# Design review: an antibody Fv against a Streptomyces antibiotic biosynthesis monooxygenase family protein

Target, possibly a single domain of the protein: MPMDSQPVNAPDSSVTFINIFEIAAEHVDAFVTQWEQRAALLSTKPGFLDSQLHRARSSQSRFQLVNVSHWESQEAWEAATADTEFQERTRAAREAPQTPITSSPGLYDVAAEFSA

Starting Fv, numbered sequentially along each chain: VH: QVQLQESGPGLVKPSETLSLTCTVSGGSSSFTSSRWGWIRQPPGKGLEWIGSIFSNGNAYYNPSLKSRVTISVDTSKNQFSLKMNSMTAADTAVYYCARLEIELSPDPYGGPSYYLGYWGQGTLVTVSS VL: QSALTQPPSVSGAPGQRVAISCTGSSANVGLGNNFHWYQQLPRTAPKLLIYGNDKRPSGVPDRFSGSQSGTSASLVITGLQPEDEADYFCQSYDPGYFITVFGTGTKVTVL

Co-folded model of the target and the binder:
């Protein structure tokens, strides 16, 4: 199959979603479990490419968890998060006993890139 | 600074098609990574959302207007356009273009929202015989 | 499609506090209920006043503040000044339809 399956004149519309979490270390394992359940649903949605949740190596890090995910477009990411089942699962997680957590989500384009 | 400017006819006859263009200039952000919208305001009345378009060409419309509205984008000219068929006197309004800005909630369970960070100055369109 | 409900008008004397309510339904907002506000001076385009419920863009005085509770939002103007006489619109986003929803508008009159 040709490597040019995308239209020649289409701009790269892919987007990187990054969410950075401030959370006490004692709550990280539970959050990872809950996050895995929500991420599994998102991974089935059109335009999902991949997602990783990174945990800090240092217990002294202000940011104990970082999610990096890639989507074919911002529209695809928005559509996936607007899914009714995803919203219901998210509401249920919010209503559970709350762990103190701050998140800093953002959408990013690649501004510079290097490879080995 | 990002600037938006509406252009098109100020007078349209009943049953005809309105065609407006918004030209985007200035700023450092890419036209191709943004979402663009059209809003109207009848004289003395409130704001009515018409619709928006992602730079990839996918458009989303107010359901009450969807049957007669088309929004398109021309990334080569940094322009997006509005066509509205079957104009009537009730469509007399100031028409605004705008750039939509995404707002991401710091609540880890919140979703995206959009606000209109930059507006054109508006253009009055009168529908009259 | 439903609009967000606002009182048609509110008024106050210079220096007073006024509040403008904005009421929606769960169908009008995502999970985080994000509301935005615009000020429209006579014969001008609307201008962003508050975004993300409570954030002020650069140049907006701190006498303007926003808050949200449930499916409702509030814009508060303290130290009311004559130049605050304008129309104010709230706005939310409906992710189910990928569209913006405006409030009905509130005229603020300075006595």
């Amino acid at each position: 199959m040709p490597m040019d399956s995308q239209p020649v004149n289409a701009p790269d519309s892919s987007v990187t979603f990054i969410n950075i979490f401030e959370i006490a270390a004692e709550h990280v394992d539970a959050f990872v479990t809950q996050w895995e359940q929500r991420a599994a649903l998102l991974s089935t949605k059109p335009g999902f490419l991949d997602s990783q949740l990174h945990r800090a190596r240092s217990s002294q890090s202000r940011f104990q968890l970082v999610n990096v995910s890639h989507w074919e477009s911002q529209e695809a990411w928005e559509a996936a998060t607007a899914d009714t089942e995803f919203q219901e699962r998210t509401r249920a997680a919010r209503e559970a006993p709350q762990t103190p957590i701050t998140s800093s989500p953002g959408l990013y384009d690649v501004a510079a890139e290097f490879s080995a | 600074q990002v600037q938006l400017q509406e252009s098109g006819p100020g007078l349209v006859k009943p049953s005809e098609t309105l065609s407006l263009t918004c030209t985007v200039s200035g700023g450092s952000s890419s036209f191709t990574s943004s979402r663009w919208g059209w809003i109207r305001q009848p004289p003395g009345k409130g704001l009515e959302w018409i619709g928006s378009i992602f730079s990839n060409g996918n458009a989303y419309y107010n359901p009450s207007l969807k049957s007669r509205v088309t929004i398109s984008v021309d990334t080569s000219k940094n322009q997006f356009s509005l066509k509205m068929n079957s104009m009537t006197a009730a469509d007399t309004a100031v028409y605004y273009c705008a750039r939509l800005e995404i707002e991401l909630s710091p609540d880890p369970y919140g979703g995206p929202s959009y606000y209109l960070g930059y507006w054109g100055q508006g253009t009055l369109v009168t529908v009259s015989s | 499609q439903s609009a967000l409900t606002q009182p048609p008008s509110v008024s106050g004397a210079p220096g007073q506090r006024v509040a403008i309510s904005c009421t929606g339904s769960s169908a009008n907002v995502g999970l985080g209920n994000n509301f935005h506000w615009y000020q429209q001076l006579p014969r001008t385009a609307p201008k962003l006043l508050i975004y993300g419920n409570d954030k002020r863009p650069s140049g907006v005085p701190d006498r303007f503040s926003g808050s949200q509770s449930g499916t409702s939002a509030s814009l508060v103007i303290t130290g009311l000044q004559p130049e605050d006489e304008a129309d104010y619109f709230c706005q939310s986003y409906d992710p189910g339809y990928f569209i913006t929803v405006f409030g009905t508008g509130t005229k603020v009159t300075v006595l």

All structures and binding outcomes here were computed, and none was measured.

## 1. Heavy Ile102 and Tyr114

The first candidate put lysine in place of heavy Ile102, which rested on target Trp77, and glutamine in place of heavy Tyr114, which hydrogen-bonded to target Gln74 and Glu78. In predicted binding, it was far inferior to the starting baseline. No reliable pose emerged. Burying a charge or losing the tyrosine's contacts could each have been responsible.

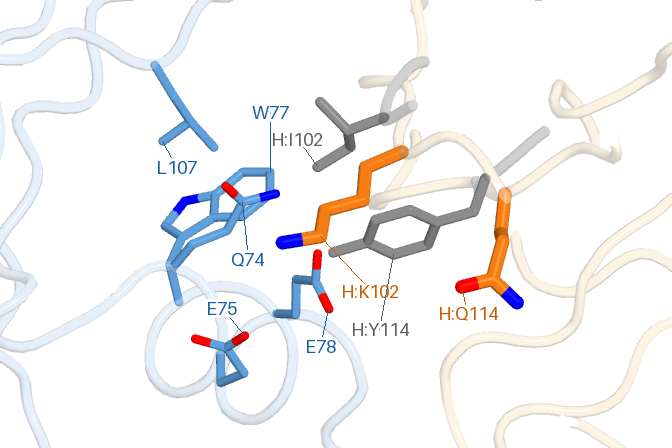
Lysine at heavy 102 and glutamine at heavy 114 near target Gln74, Trp77 and Glu78, with old side chains gray, new ones orange and target residues blue. Each close-up shows one of several predicted models, with close polar atoms joined by dashes; the discussion ignores those that don't recur across predictions.

## 2. Heavy Phe54 and Pro112

Leucine went in place of heavy Phe54, which lay against target Glu75, and glutamine in place of heavy Pro112, which touched target Trp77 and Glu78. Modelled engagement faded. Both kept those partners and the glutamine hydrogen-bonded to target Thr81, but heavy Tyr109 lost target Arg94. Removing proline may have loosened CDR-H3, though neither swap was tested alone.

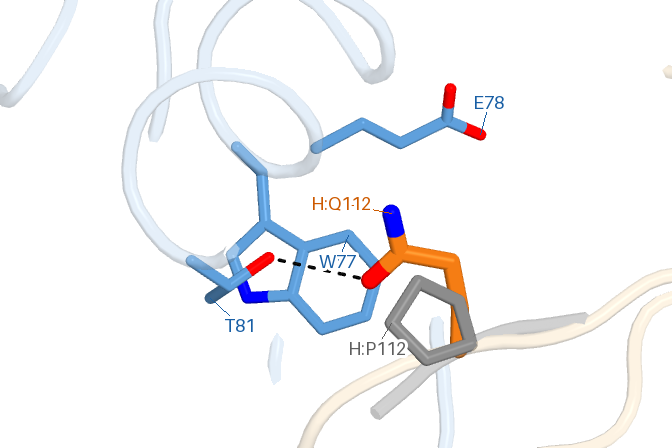
Glutamine in place of heavy Pro112, with target Trp77, Glu78 and Thr81.

## 3. Heavy Leu104

Arginine was tried in place of heavy Leu104, which nestled against target Trp77, Pro105 and Gly106. Per the model, affinity probably dropped sharply. The complex could not be placed with confidence; a long, charged side chain presumably suited this nonpolar patch poorly.

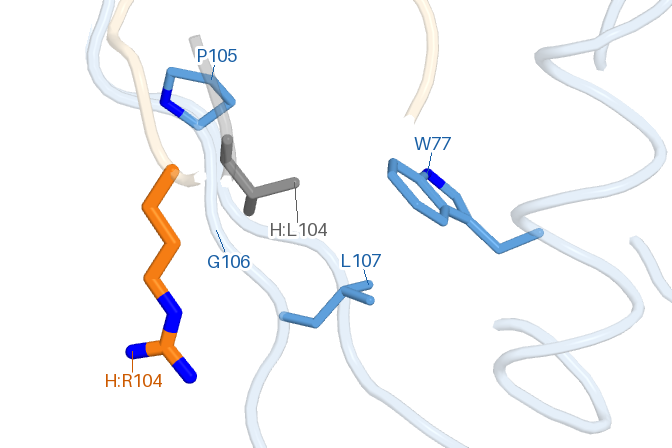
Arginine in place of heavy Leu104, with target Trp77, Pro105 and Gly106.

## 4. Heavy Pro108 and light Phe98

This candidate had threonine in place of heavy Pro108, which touched target Ile101, and methionine in place of light Phe98, which covered target Glu78 and Ala79. Predicted binding was about on par with the baseline. Threonine only grazed target Phe21 and Ser103, and heavy Tyr109 lost target Arg94. Methionine kept the ring's partners, perhaps serving as a similar nonpolar filler.

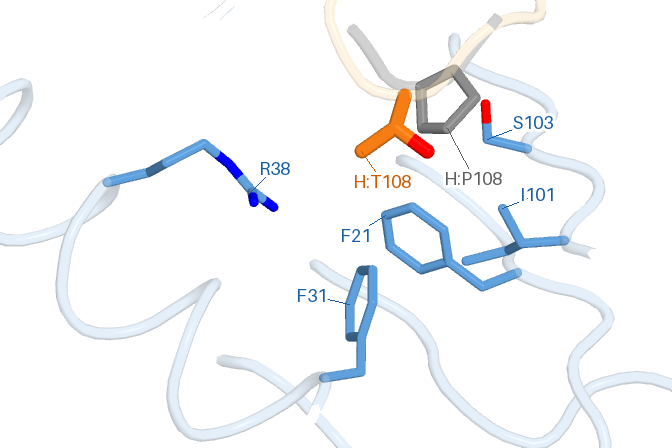
Threonine in place of heavy Pro108, with target Phe21, Ile101 and Ser103.

## 5. Heavy Tyr114 and light Phe98

Histidine went in place of heavy Tyr114, the partner of target Gln74 and Glu78, and arginine in place of light Phe98, which lay on target Glu78 and Ala79. Computed engagement remained roughly steady. Histidine kept the hydrogen bond to Glu78, which may have cushioned the loss of the one to Gln74. Arginine touched Ala79 without forming a salt bridge.

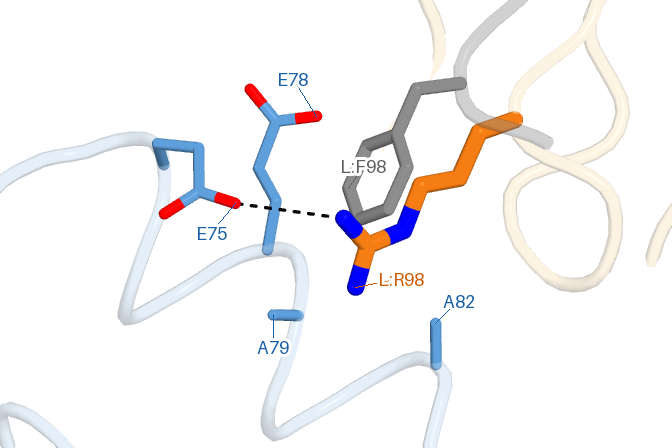
Arginine in place of light Phe98, with target Glu75, Glu78, Ala79 and Ala82.

## 6. Heavy Gly111 and light Phe98

Glutamine in place of heavy Gly111, which had no stable contact, accompanied arginine in place of light Phe98, the ring over target Glu78 and Ala79. Per the model, the pair probably boosted affinity, and both swaps entered the baseline.

Glutamine hydrogen-bonded to target Gln87. Arginine kept the ring's packing, formed salt bridges with target Glu75 and Glu78, and bonded to the Glu75 backbone. A positive charge plausibly suited this acidic helix, but the same arginine had brought no net gain in candidate 5, so neither swap could take sole credit.

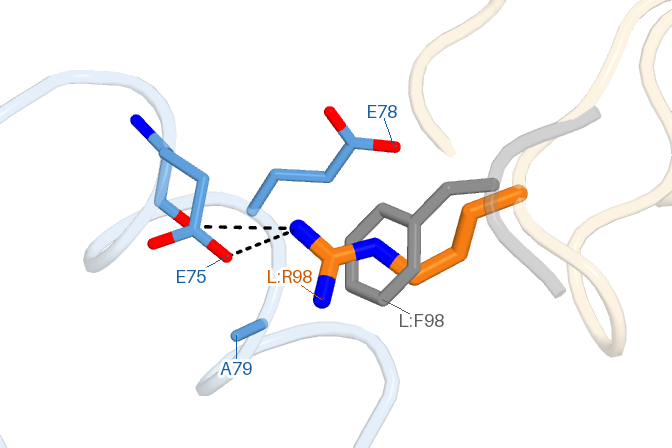
Arginine in place of light Phe98, with target Glu75, Glu78 and Ala79.

## 7. Heavy Gln111

Glutamate went in place of heavy Gln111, which hydrogen-bonded to target Gln87. In predicted binding, this was inferior to the baseline. Glutamate gave up Gln87 for a salt bridge with target Arg94, which perhaps did not repay the cost of stripping water from the charge.

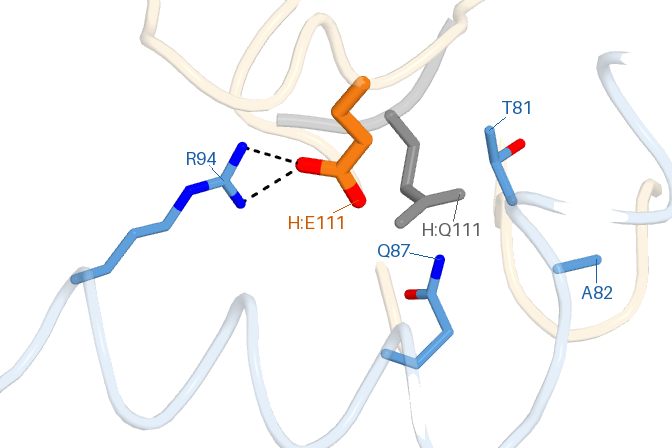
Glutamate in place of heavy Gln111, with target Gln87 and Arg94.

## 8. Heavy Ser105

Arginine was put in place of heavy Ser105, which only brushed target Pro105. Modelled engagement weakened. The new side chain sat close to target Arg94, so repulsion between like charges was the likely cause.

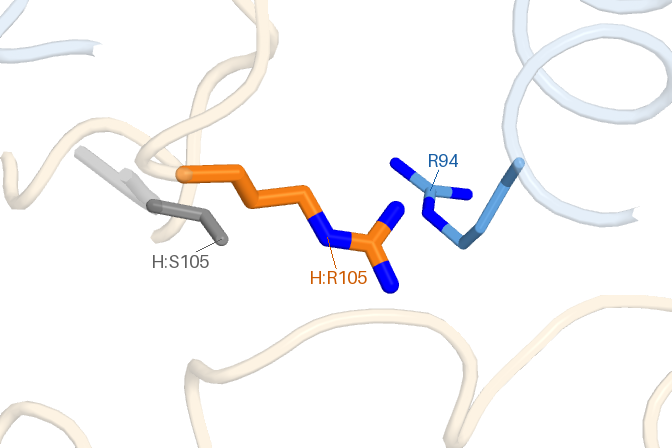
Arginine in place of heavy Ser105, with target Arg94.

## 9. Light Arg98

Threonine went in place of light Arg98, which formed salt bridges with target Glu75 and Glu78. Per the model, the swap probably lowered affinity. Threonine scarcely reached Glu78, and new contacts from heavy Asn56 and light Leu31 did not compensate. This suggested that arginine's length and charge mattered in this baseline.

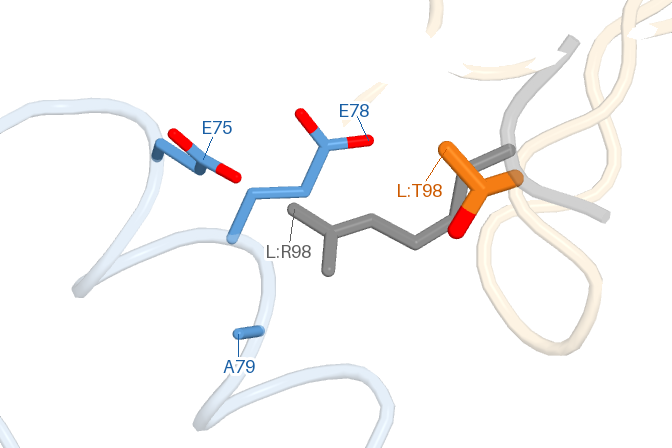
Threonine in place of light Arg98, with target Glu75, Glu78 and Ala79.

## 10. Light Tyr93

Lysine was tried in place of light Tyr93, which leaned on target Glu78 and hydrogen-bonded to it. Predicted binding fell far below the baseline. Despite its complementary charge, lysine found no lasting partner, and light Arg98 lost some of its hold on the acidic helix. The rigid ring may have both positioned the hydroxyl and supported CDR-L3.

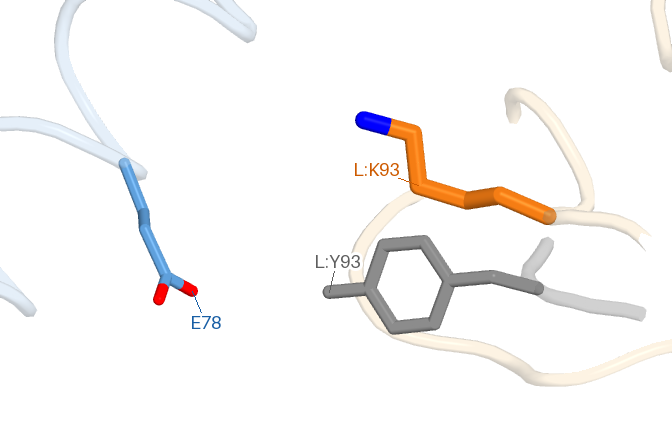
Lysine in place of light Tyr93, with target Glu78.

## 11. Heavy Asp107 and Pro112

This candidate carried glutamine in place of heavy Asp107, which formed a salt bridge with target Arg94, and aspartate in place of heavy Pro112, which sat against target Trp77 and Glu78. Computed engagement faded severely, leaving no trustworthy pose. The removed salt bridge, an acid beside Glu78 and a looser loop were all possible causes.

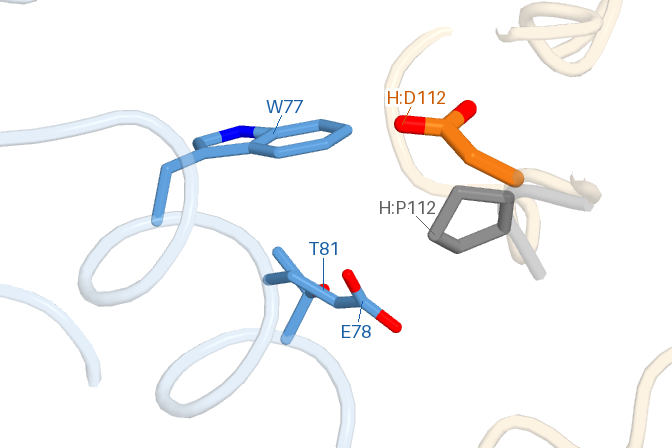
Aspartate in place of heavy Pro112, overlaid on the baseline's pose, with target Trp77, Glu78 and Thr81.

## 12. Heavy Thr32 and Gln111

Arginine went in place of heavy Thr32, which touched target Pro11, and threonine in place of heavy Gln111, the partner of target Gln87. Per the model, affinity probably declined. The new arginine made no stable contact, threonine bonded to target Arg94 instead, and light Arg98 lost its salt bridge to target Glu78. Giving up Gln87 echoed candidate 7, though the paired swaps left the cause open.

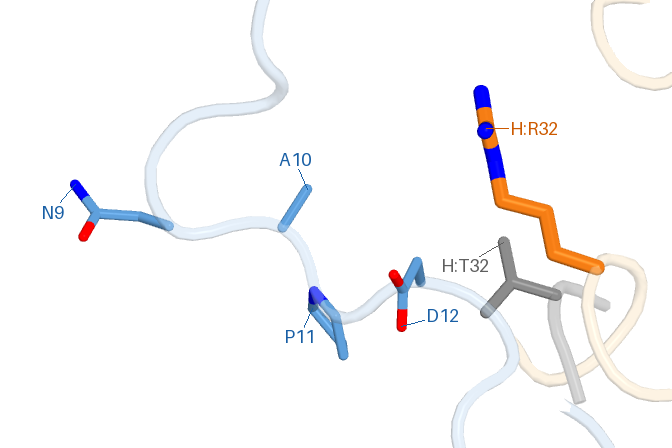
Arginine in place of heavy Thr32, with target Pro11 and Asp12.

## 13. Heavy Pro108

Alanine was put in place of heavy Pro108, which in this baseline only skimmed target Ser103. In predicted binding, the candidate was superior, and it became the baseline. Alanine settled against target Phe31, while light Arg98 lost its bond to the target Glu75 backbone. A small nonpolar residue without proline's backbone constraint may have let the loop seat more comfortably.

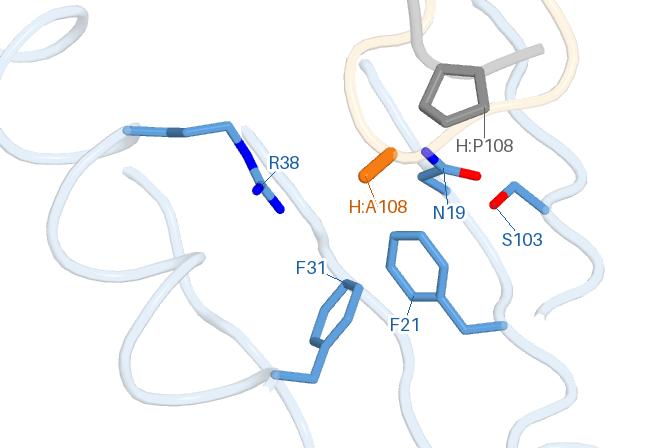
Alanine in place of heavy Pro108, with target Phe21, Phe31 and Ser103.

## 14. Heavy Ser33 and light Pro95

Glycine went in place of heavy Ser33, which had no lasting contact, and valine in place of light Pro95, which lightly touched target Ala82 and Gln87. Modelled engagement fell steeply. Glycine grazed target Asp12 and Gln74, valine pressed more closely on Ala82 and Gln87, and heavy Gln111 lost a hydrogen bond to target Thr90. These contacts did not explain so large a drop, though both swaps could have made their loops more flexible.

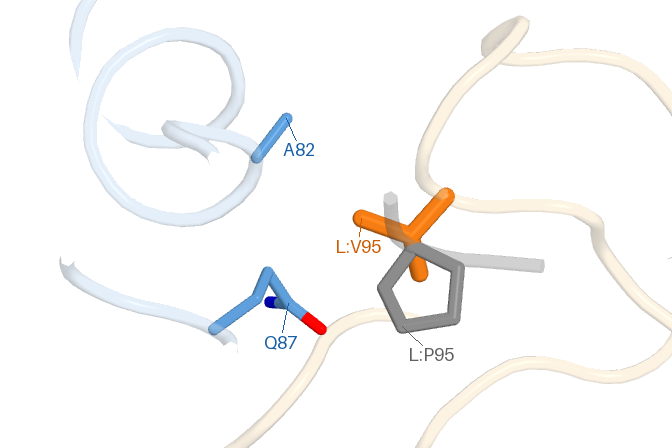
Valine in place of light Pro95, with target Ala82 and Gln87.

## 15. Heavy Leu104

Phenylalanine was tried in place of heavy Leu104, which now lay against target Phe17, Trp77, Pro105 and Gly106. Per the model, this probably reduced affinity. The ring kept the same partners, but the heavy Asp107 backbone switched from target Asn19 to Ser103, heavy Tyr109 lost target Phe86, and heavy Gln111 lost its bond to target Thr90. The extra bulk likely displaced the loop.

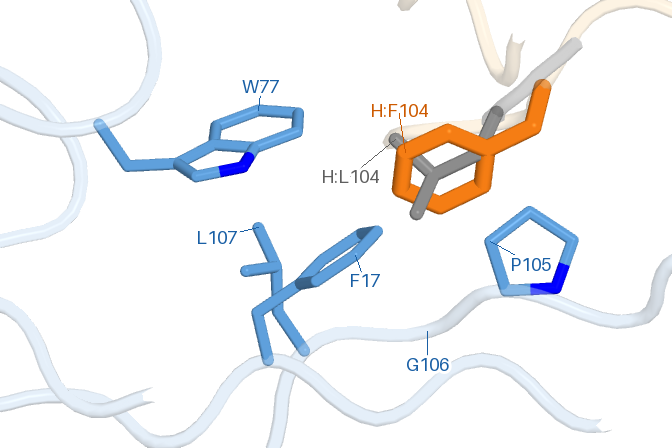
Phenylalanine in place of heavy Leu104, with target Phe17, Trp77, Pro105 and Gly106.

## The resulting design and what the target wants

Candidate 13 was the best overall, with predicted binding far better than the start and a confidently modelled interface. It carried alanine in place of heavy Pro108, glutamine in place of heavy Gly111 and arginine in place of light Phe98.

Final Fv: VH: QVQLQESGPGLVKPSETLSLTCTVSGGSSSFTSSRWGWIRQPPGKGLEWIGSIFSNGNAYYNPSLKSRVTISVDTSKNQFSLKMNSMTAADTAVYYCARLEIELSPDAYGQPSYYLGYWGQGTLVTVSS VL: QSALTQPPSVSGAPGQRVAISCTGSSANVGLGNNFHWYQQLPRTAPKLLIYGNDKRPSGVPDRFSGSQSGTSASLVITGLQPEDEADYFCQSYDPGYRITVFGTGTKVTVL

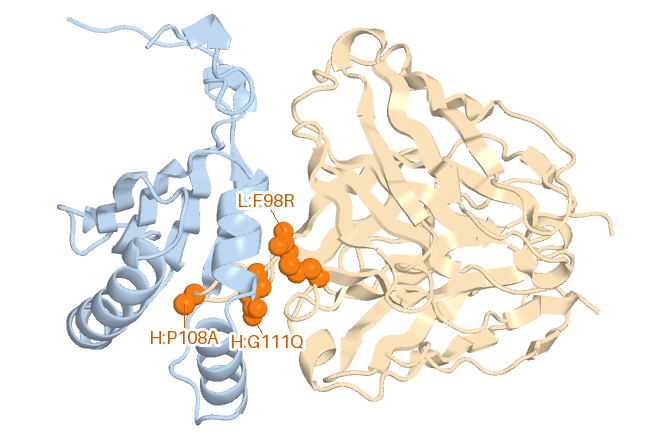
The final complex, with the target pale blue, the binder pale orange and side chains that differ from the start as orange spheres.

The predictions favored hydrogen-bond donors and well-placed positive charges around the target's acidic helix. Heavy Arg35 and Tyr114 and light Tyr93 and Arg98 surrounded target Glu78, while heavy Phe54, Asn58 and Tyr60 met target Glu75. Around target Trp77, they favored moderately sized nonpolar residues: heavy Ile102, Leu104 and Pro112. Elsewhere in CDR-H3, they favored a small alanine at heavy 108 against target Phe31 and a neutral glutamine at heavy 111 reaching target Gln87 and Thr90. Heavy Tyr109, never varied, supplied aromatic packing nearby.

The predictions argued against charge or extra bulk at heavy 104, arginine at heavy 105, glutamate at heavy 111, lysine at light 93 and a short threonine at light 98. Replacing heavy Ile102, Asp107 or Pro112, or light Pro95, also looked risky, though that evidence came only from paired swaps.